Nanobody variants against a bacterial methyltransferase domain-containing protein

Target sequence: MATLEFGEEGARQVERTYATPDVVAQRAQVLALLAPQAGERVLDIGSGPGYLAESIADAVGPTGAVHGLDPSEAMNALAKARCTSRPWVHIQ

Starting nanobody, numbered sequentially along the chain: QVQLVESGGGLVQAGGSLRLSCAASGSISNIYSEGWYRQAPGKQRELVAAIYSDGGIYYADSVKGRFTLSRDNAKNTVYLQMNSLKPEDTAVYYCNVGSPYDYWGQGTQVTVSS

The predicted pose of the binder on its target:
Amino acid sequence: MATLEFGEEGARQVERTYATPDVVAQRAQVLALLAPQAGERVLDIGSGPGYLAESIADAVGPTGAVHGLDPSEAMNALAKARCTSRPWVHIQ
Amino acid sequence: QVQLVESGGGLVQAGGSLRLSCAASGSISNIYSEGWYRQAPGKQRELVAAIYSDGGIYYADSVKGRFTLSRDNAKNTVYLQMNSLKPEDTAVYYCNVGSPYDYWGQGTQVTVSS
Repeated sequence: MATLEFGEEGARQVERTYATPDVVAQRAQVLALLAPQAGERVLDIGSGPGYLAESIADAVGPTGAVHGLDPSEAMNALAKARCTSRPWVHIQ
Repeated sequence: QVQLVESGGGLVQAGGSLRLSCAASGSISNIYSEGWYRQAPGKQRELVAAIYSDGGIYYADSVKGRFTLSRDNAKNTVYLQMNSLKPEDTAVYYCNVGSPYDYWGQGTQVTVSS
């Protein structure tokens, strides 16, 4: 079964959408419910451009880990770039 | 509405020292991290150093042994002591408090001349 893939232009459009105020507020609500703690190891399924993974990484810190999974190569490239300063983030 | 106020940037010769300060004007709940990022012209903003909620401190490899991050809880202020500065440390330095919402200072310029 073929997976629906985004091209580079479509991926940049999705990334811009993730930065809009409504989506930022939605992500903050998710983080408040998830309540990630320092040292935790978290799997982020459907990590997209990496905004949630980045925030979880700040919460769990270098003693924890975040693994992001997304079927889109274009999304994974954006997420890797976003999270590059944090070696405890692993985008697959 | 919380503001992060940065100070301590400036011009310094290579090998010199600077101390950056970041004070928060109010309370932020659910803090994940407090620290400093930097951005040189034409480059991505990068994490320099941060204190996490378990007390652990992360330093980027490029600054380990030269920079020291500390916090004064009585003053609600985070400091970045920068020693043995190099021209490649030249950047705008931003204070950051990570929470479910990110808080950023306006930035302070650090310029290291050779």

All structures and effects below came from computational prediction, and real binding may differ.

The first variant made two CDR2 replacements, Tyr52Val and Ser53Tyr, in the starting nanobody, which served as the reference. Predicted binding was greatly reduced. Tyr52 had rested against target Asp58, Gly61, Pro62 and Trp88, while Ser53 only grazed Ala38 and Ala59. No reliable pose emerged. Valine may have been too short to replace the ring, though the new tyrosine could also have contributed.

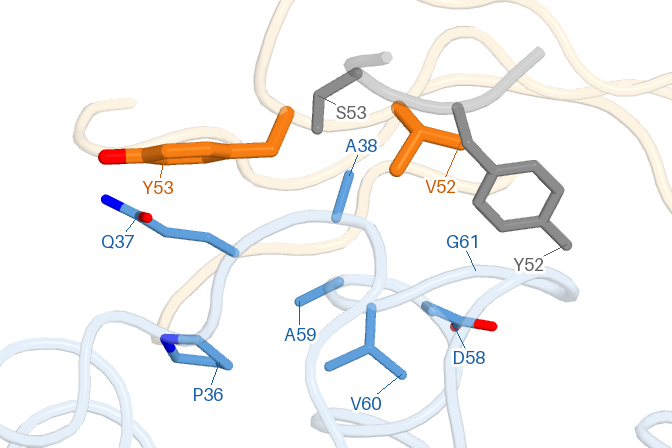
Tyr52Val and Ser53Tyr near target Ala38, Asp58 and Gly61, with old side chains gray, new ones orange and target residues blue. In every panel, a dashed line is a polar contact in that particular model; the text goes by what most predictions agree on, which may be fewer bonds.

Ser29Phe and Glu34Met in CDR1 were combined with Gly98Leu in CDR3, and the modelled interface deteriorated sharply. None of the original residues had touched the target consistently, and the variant could not be placed with confidence, so the contacts offered no explanation.

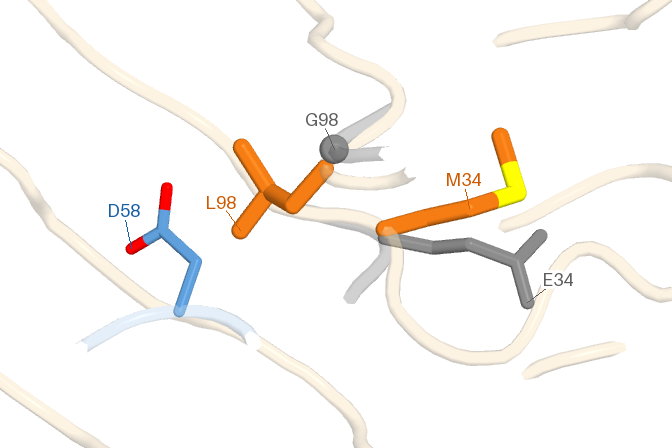
Gly98Leu and Glu34Met near target Asp58, overlaid on the reference pose.

Asp54Ser, in CDR2, was expected to reduce affinity. Serine stayed against target Ala38 but lacked the aspartate's hydrogen bond to Thr63. The pose shifted, and binder Tyr58 lost its hold on Ser85, Pro87 and Trp88. The aspartate seemed to help anchor this particular arrangement.

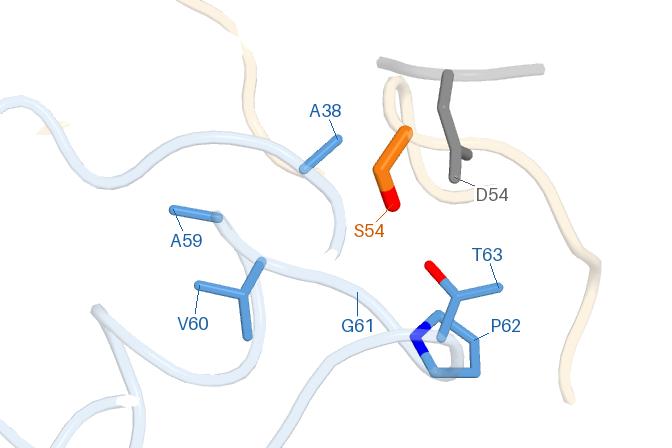
Asp54Ser beside target Ala38 and Thr63.

With Tyr32Gln in CDR1, the modelled interface improved. Glutamine lay against target Asp58 and Ala59, as tyrosine had, but the pose moved. Binder Ser33 gained contact with Asp58 and Leu47 with Pro62, while Tyr37 exchanged its hydrogen bond to Arg86 for packing against Ser85, and Tyr52 left Pro62 and Trp88. The benefit may have come from this reseating. The variant became the reference.

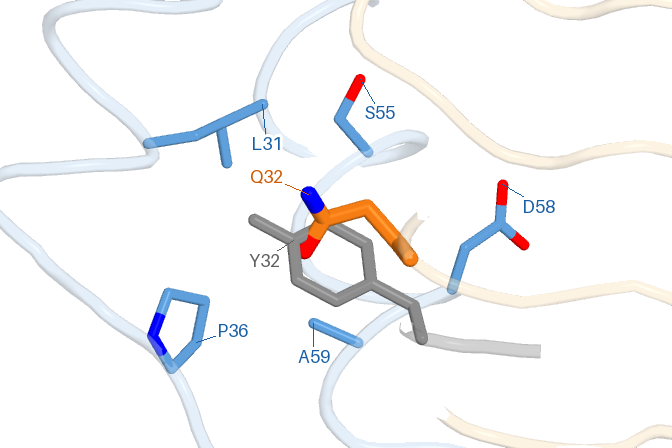
Tyr32Gln beside target Asp58 and Ala59.

Gln32Tyr, Ser33Ala and the CDR3 replacement Pro100Val together greatly reduced predicted binding. In the reference, Gln32 and Ser33 met target Asp58, and Pro100 lay against Arg27, Ala28 and Leu31, with a backbone hydrogen bond to Arg27. The variant had no dependable pose. Removing a hydroxyl near Asp58 might have mattered, but the three effects could not be separated.

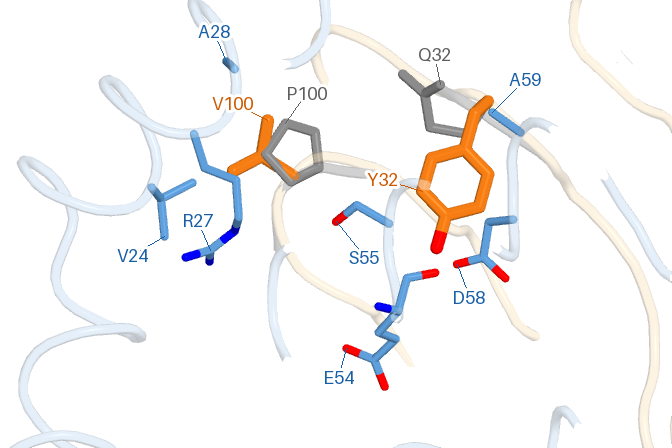
Pro100Val and Gln32Tyr near target Ala28 and Asp58, overlaid on the reference pose.

Gly98Arg alone was expected to reduce affinity substantially. Glycine had only brushed target Asp58, and arginine settled against Ala59 without forming a salt bridge. The pose shifted, restoring the bond from binder Asp54 to Thr63 but pulling Gln32 and Ser33 off Asp58. In this background, the large side chain apparently disturbed the fit without finding a charged partner.

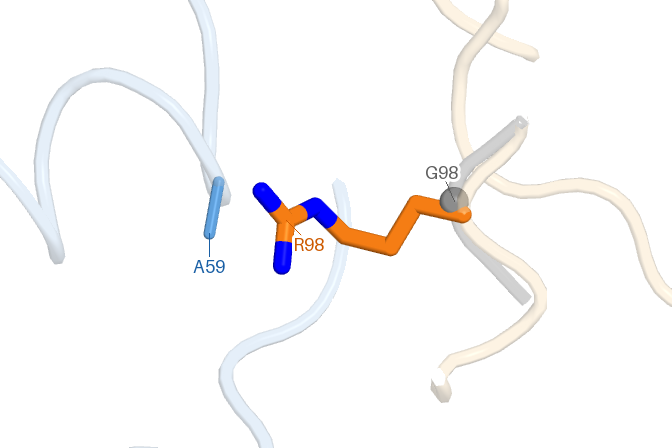
Gly98Arg beside target Ala59, with the reference binder overlaid on the new pose.

The next variant carried Tyr52Arg with Asn96Trp and Pro100Trp in CDR3. The modelled interface deteriorated severely, leaving no credible pose. Tyr52 had contacted target Asp58 and Gly61, Asn96 had skimmed Arg86, and Pro100 had sat on the helix around Ala28. Either the lost tyrosine or the bulk of the tryptophans could have been responsible.

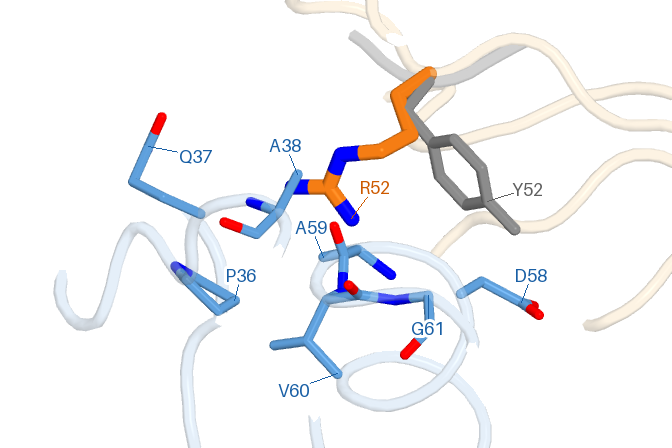
Tyr52Arg near target Asp58 and Gly61, overlaid on the reference pose.

When Gln32Tyr, Asp54Ser and Gly98Arg were made together, predicted binding was improved. In a shifted pose, Arg98 lay along target Glu54, Ser55 and Asp58 and formed salt bridges with both acids, despite the nearby positive charge of Arg86. Tyr32 reached Leu31 as well as Asp58 and Ala59, and Ser54 touched Ala38. Binder Ser33 and Tyr37 gained hydrogen bonds to Asp58 and Arg86, respectively.

This sequence differed from the earlier Asp54Ser variant only by Arg98, so the arginine was valuable alongside Tyr32 and Ser54, although it had been harmful alongside Gln32 and Asp54. Its neighbors probably determined whether it could reach the acids. This became the reference.

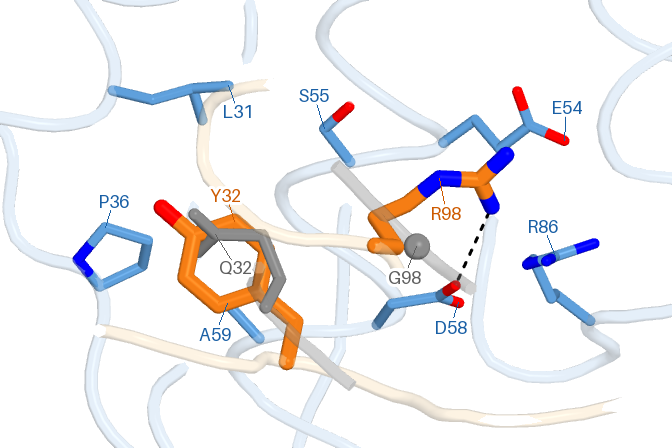
Gln32Tyr and Gly98Arg among target Leu31, Glu54, Asp58 and Arg86.

Ser53Arg with Pro100Val was expected to enhance affinity. Ser53 had made no lasting contact, whereas arginine lay against target Ala59 and donated hydrogen bonds to the backbone of Pro36 and Ala59, a role suited to its reach and guanidinium group. Valine kept proline's contacts with Ala28 and Leu31 and added Ala32, covering more of this nonpolar helix face. Either replacement could have supplied the gain, and both were carried into the new reference.

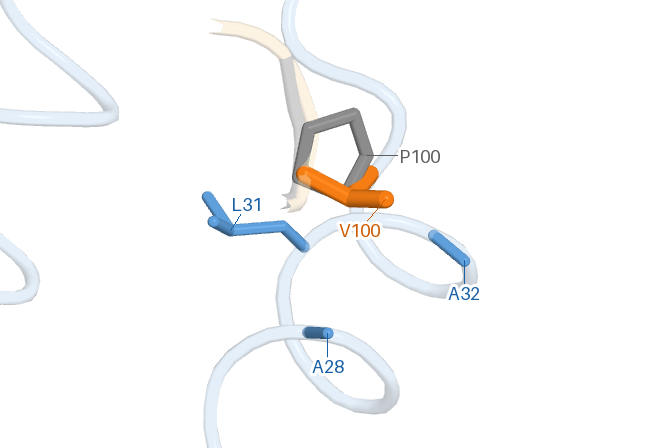
Pro100Val against target Ala28, Leu31 and Ala32.

Predicted binding fell steeply with Arg53Ser, Ser54Asp and Arg98Leu. Ser53 lost the backbone hydrogen bonds and merely brushed target Ala38, against which Asp54 now packed. Leu98 touched Ser55, Asp58 and Ala59 but could not pair with the acids, and binder Tyr32 and Ser33 rearranged as the pose moved. Losing the polar contacts of both arginines was a likely cause.

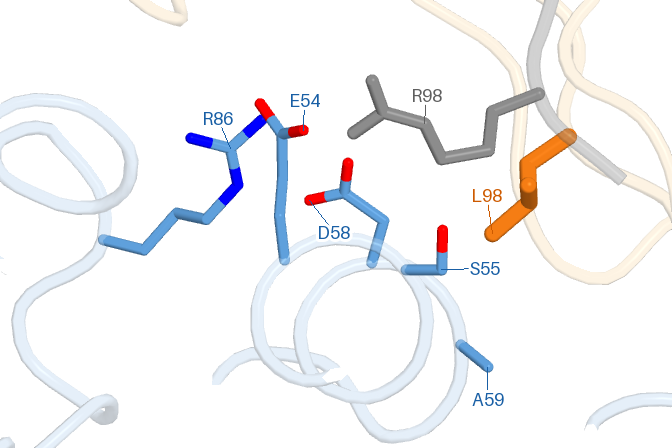
Arg98Leu beside target Glu54, Ser55 and Asp58.

The single replacement Tyr52Asp made the modelled interface deteriorate markedly. Tyrosine had spanned target Asp58, Pro62 and Trp88. Aspartate instead touched Ala38 and hydrogen-bonded to Thr63, with the nanobody in a different pose. A short, negative side chain was presumably a poor match for a site made of two rings and another acid.

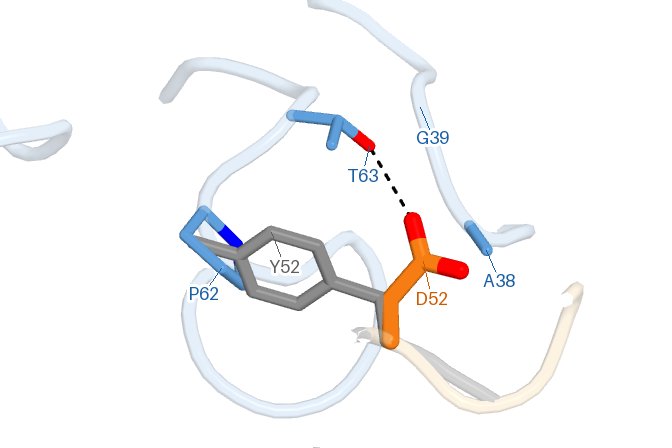
Tyr52Asp near target Ala38 and Thr63, with the reference binder overlaid on the new pose.

Ser54Val reduced predicted binding. Serine had lightly touched target Ala38 and the stretch from Val60 to Thr63. Valine packed against Ala38, but binder Arg53 lost its packing on Ala59, suggesting that the branched side chain unsettled its neighbor.

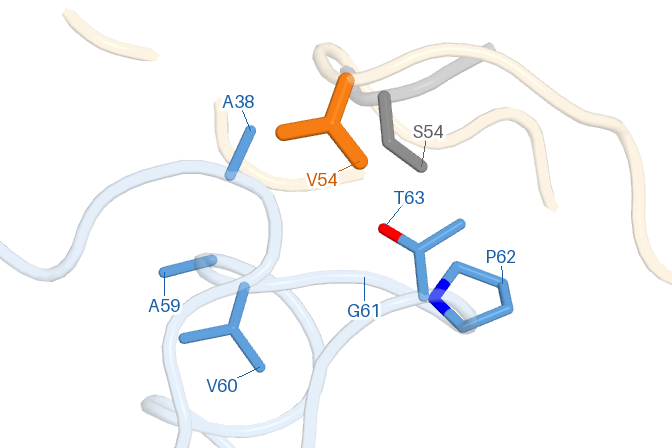
Ser54Val beside target Ala38, Ala59 and Thr63.

Tyr52Gln, Val100Ile and Tyr101Phe were together expected to reduce affinity greatly. No trustworthy pose was obtained. Val100 and Tyr101 had covered the target helix from Val24 to Ala32, and their replacements were conservative. Removing the Tyr52 ring from Pro62 and Trp88 was therefore the likelier cause, though it was not isolated.

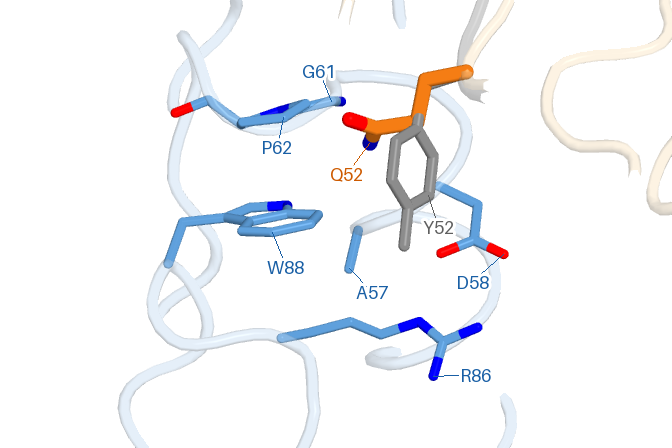
Tyr52Gln near target Asp58, Pro62 and Trp88, overlaid on the reference pose.

After Tyr32Ile, Ser33Asn and Arg98Gly, the modelled interface deteriorated heavily, and the nanobody adopted another pose. Ile32 touched target Ser55, Asp58 and Ala59 but missed Leu31. Asn33 bonded to the backbone of Asp58, whose side chain had been the partner of Ser33. Gly98 scarcely reached Asp58, and the vanished salt bridges plausibly explained part of the loss.

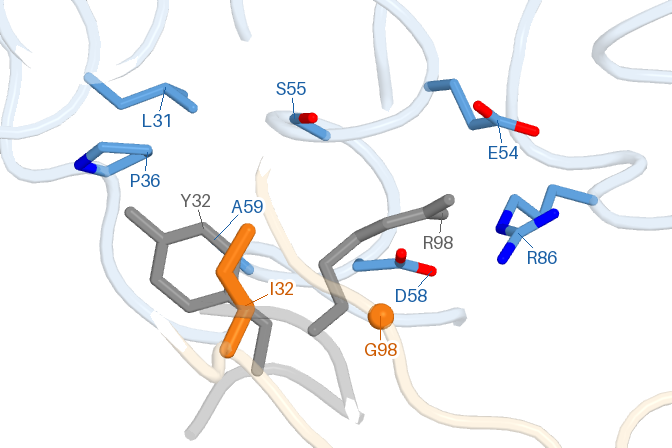
Tyr32Ile and Arg98Gly among target Leu31, Glu54, Ser55 and Asp58.

Tyr52Leu was paired with Gly56Asn, also in CDR2, and predicted binding was strongly reduced. Leucine kept target Asp58 and Trp88 but lost Pro62, which Asn56 now contacted more fully than glycine had. Binder Tyr58 moved from Ser85 to Pro62 and Trp88. These new contacts apparently did not substitute for the flat ring at position 52, although losing glycine's flexibility might also have hurt.

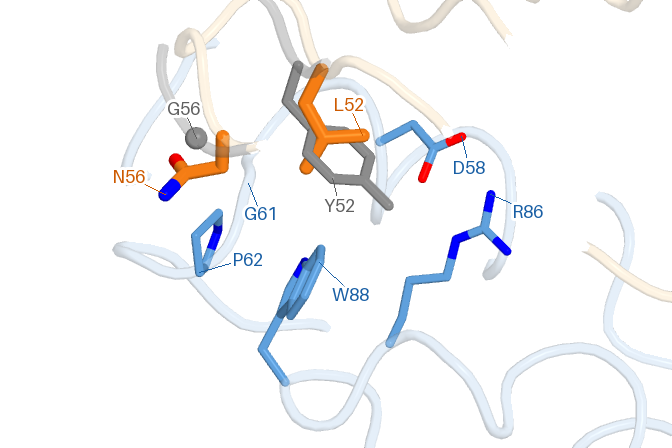
Tyr52Leu and Gly56Asn beside target Asp58, Pro62 and Trp88.

Tyr58Ser, in CDR2, left predicted binding essentially unchanged. Tyrosine had leaned on target Ser85, which serine hardly reached, so that contact seemed to contribute little. The reference was retained.

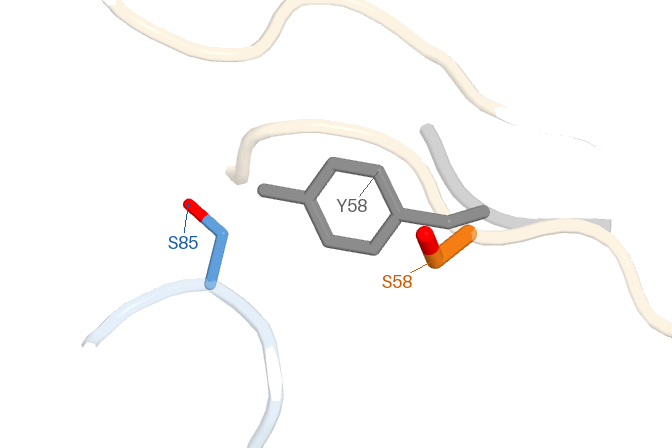
Tyr58Ser beside target Ser85.

The best design overall carried Ser53Arg, Asp54Ser, Gly98Arg and Pro100Val. Its interface was modelled with confidence, and its predicted binding was greatly improved over the start.

Final nanobody: QVQLVESGGGLVQAGGSLRLSCAASGSISNIYSEGWYRQAPGKQRELVAAIYRSGGIYYADSVKGRFTLSRDNAKNTVYLQMNSLKPEDTAVYYCNVRSVYDYWGQGTQVTVSS

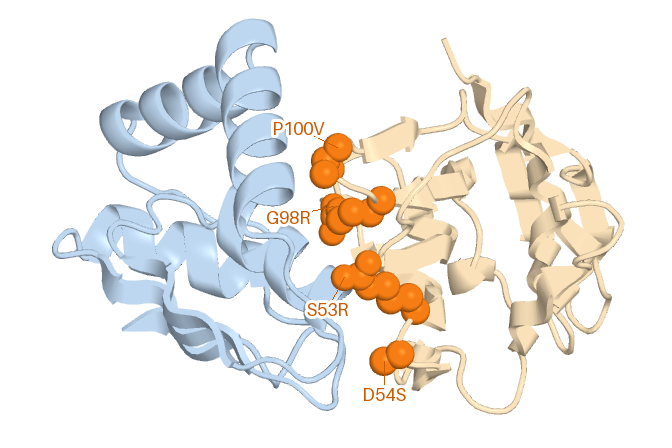
The final complex, with the target pale blue, the binder pale orange and side chains differing from the start shown as orange spheres.

Overall, the predictions favored a binder that surrounded target Asp58. Arginine at binder position 98 paired with Glu54 and Asp58, but did so only with Tyr32 and Ser54 present. Ser33 supplied a hydroxyl to Asp58, and Tyr32 bridged it to Leu31 and Ala59, although glutamine had been preferred there before Arg98 arrived. Tyrosine at 52 covered Asp58, Pro62 and Trp88, and every variant that replaced it fared much worse.

Around this center, the models favored a long hydrogen-bond donor, Arg53, toward the backbone of target Pro36 and Ala59, together with compact, nonpolar Val100 on Ala28, Leu31 and Ala32. Binder Tyr101 extended the packing to Val24, and framework Tyr37 and Leu47 met Arg86 and Ser85, while the ring at binder position 58 appeared dispensable. The predictions argued against removing the Tyr52 ring, placing valine at 54, or giving up the Arg98 salt bridges, and against judging a replacement apart from its neighbors.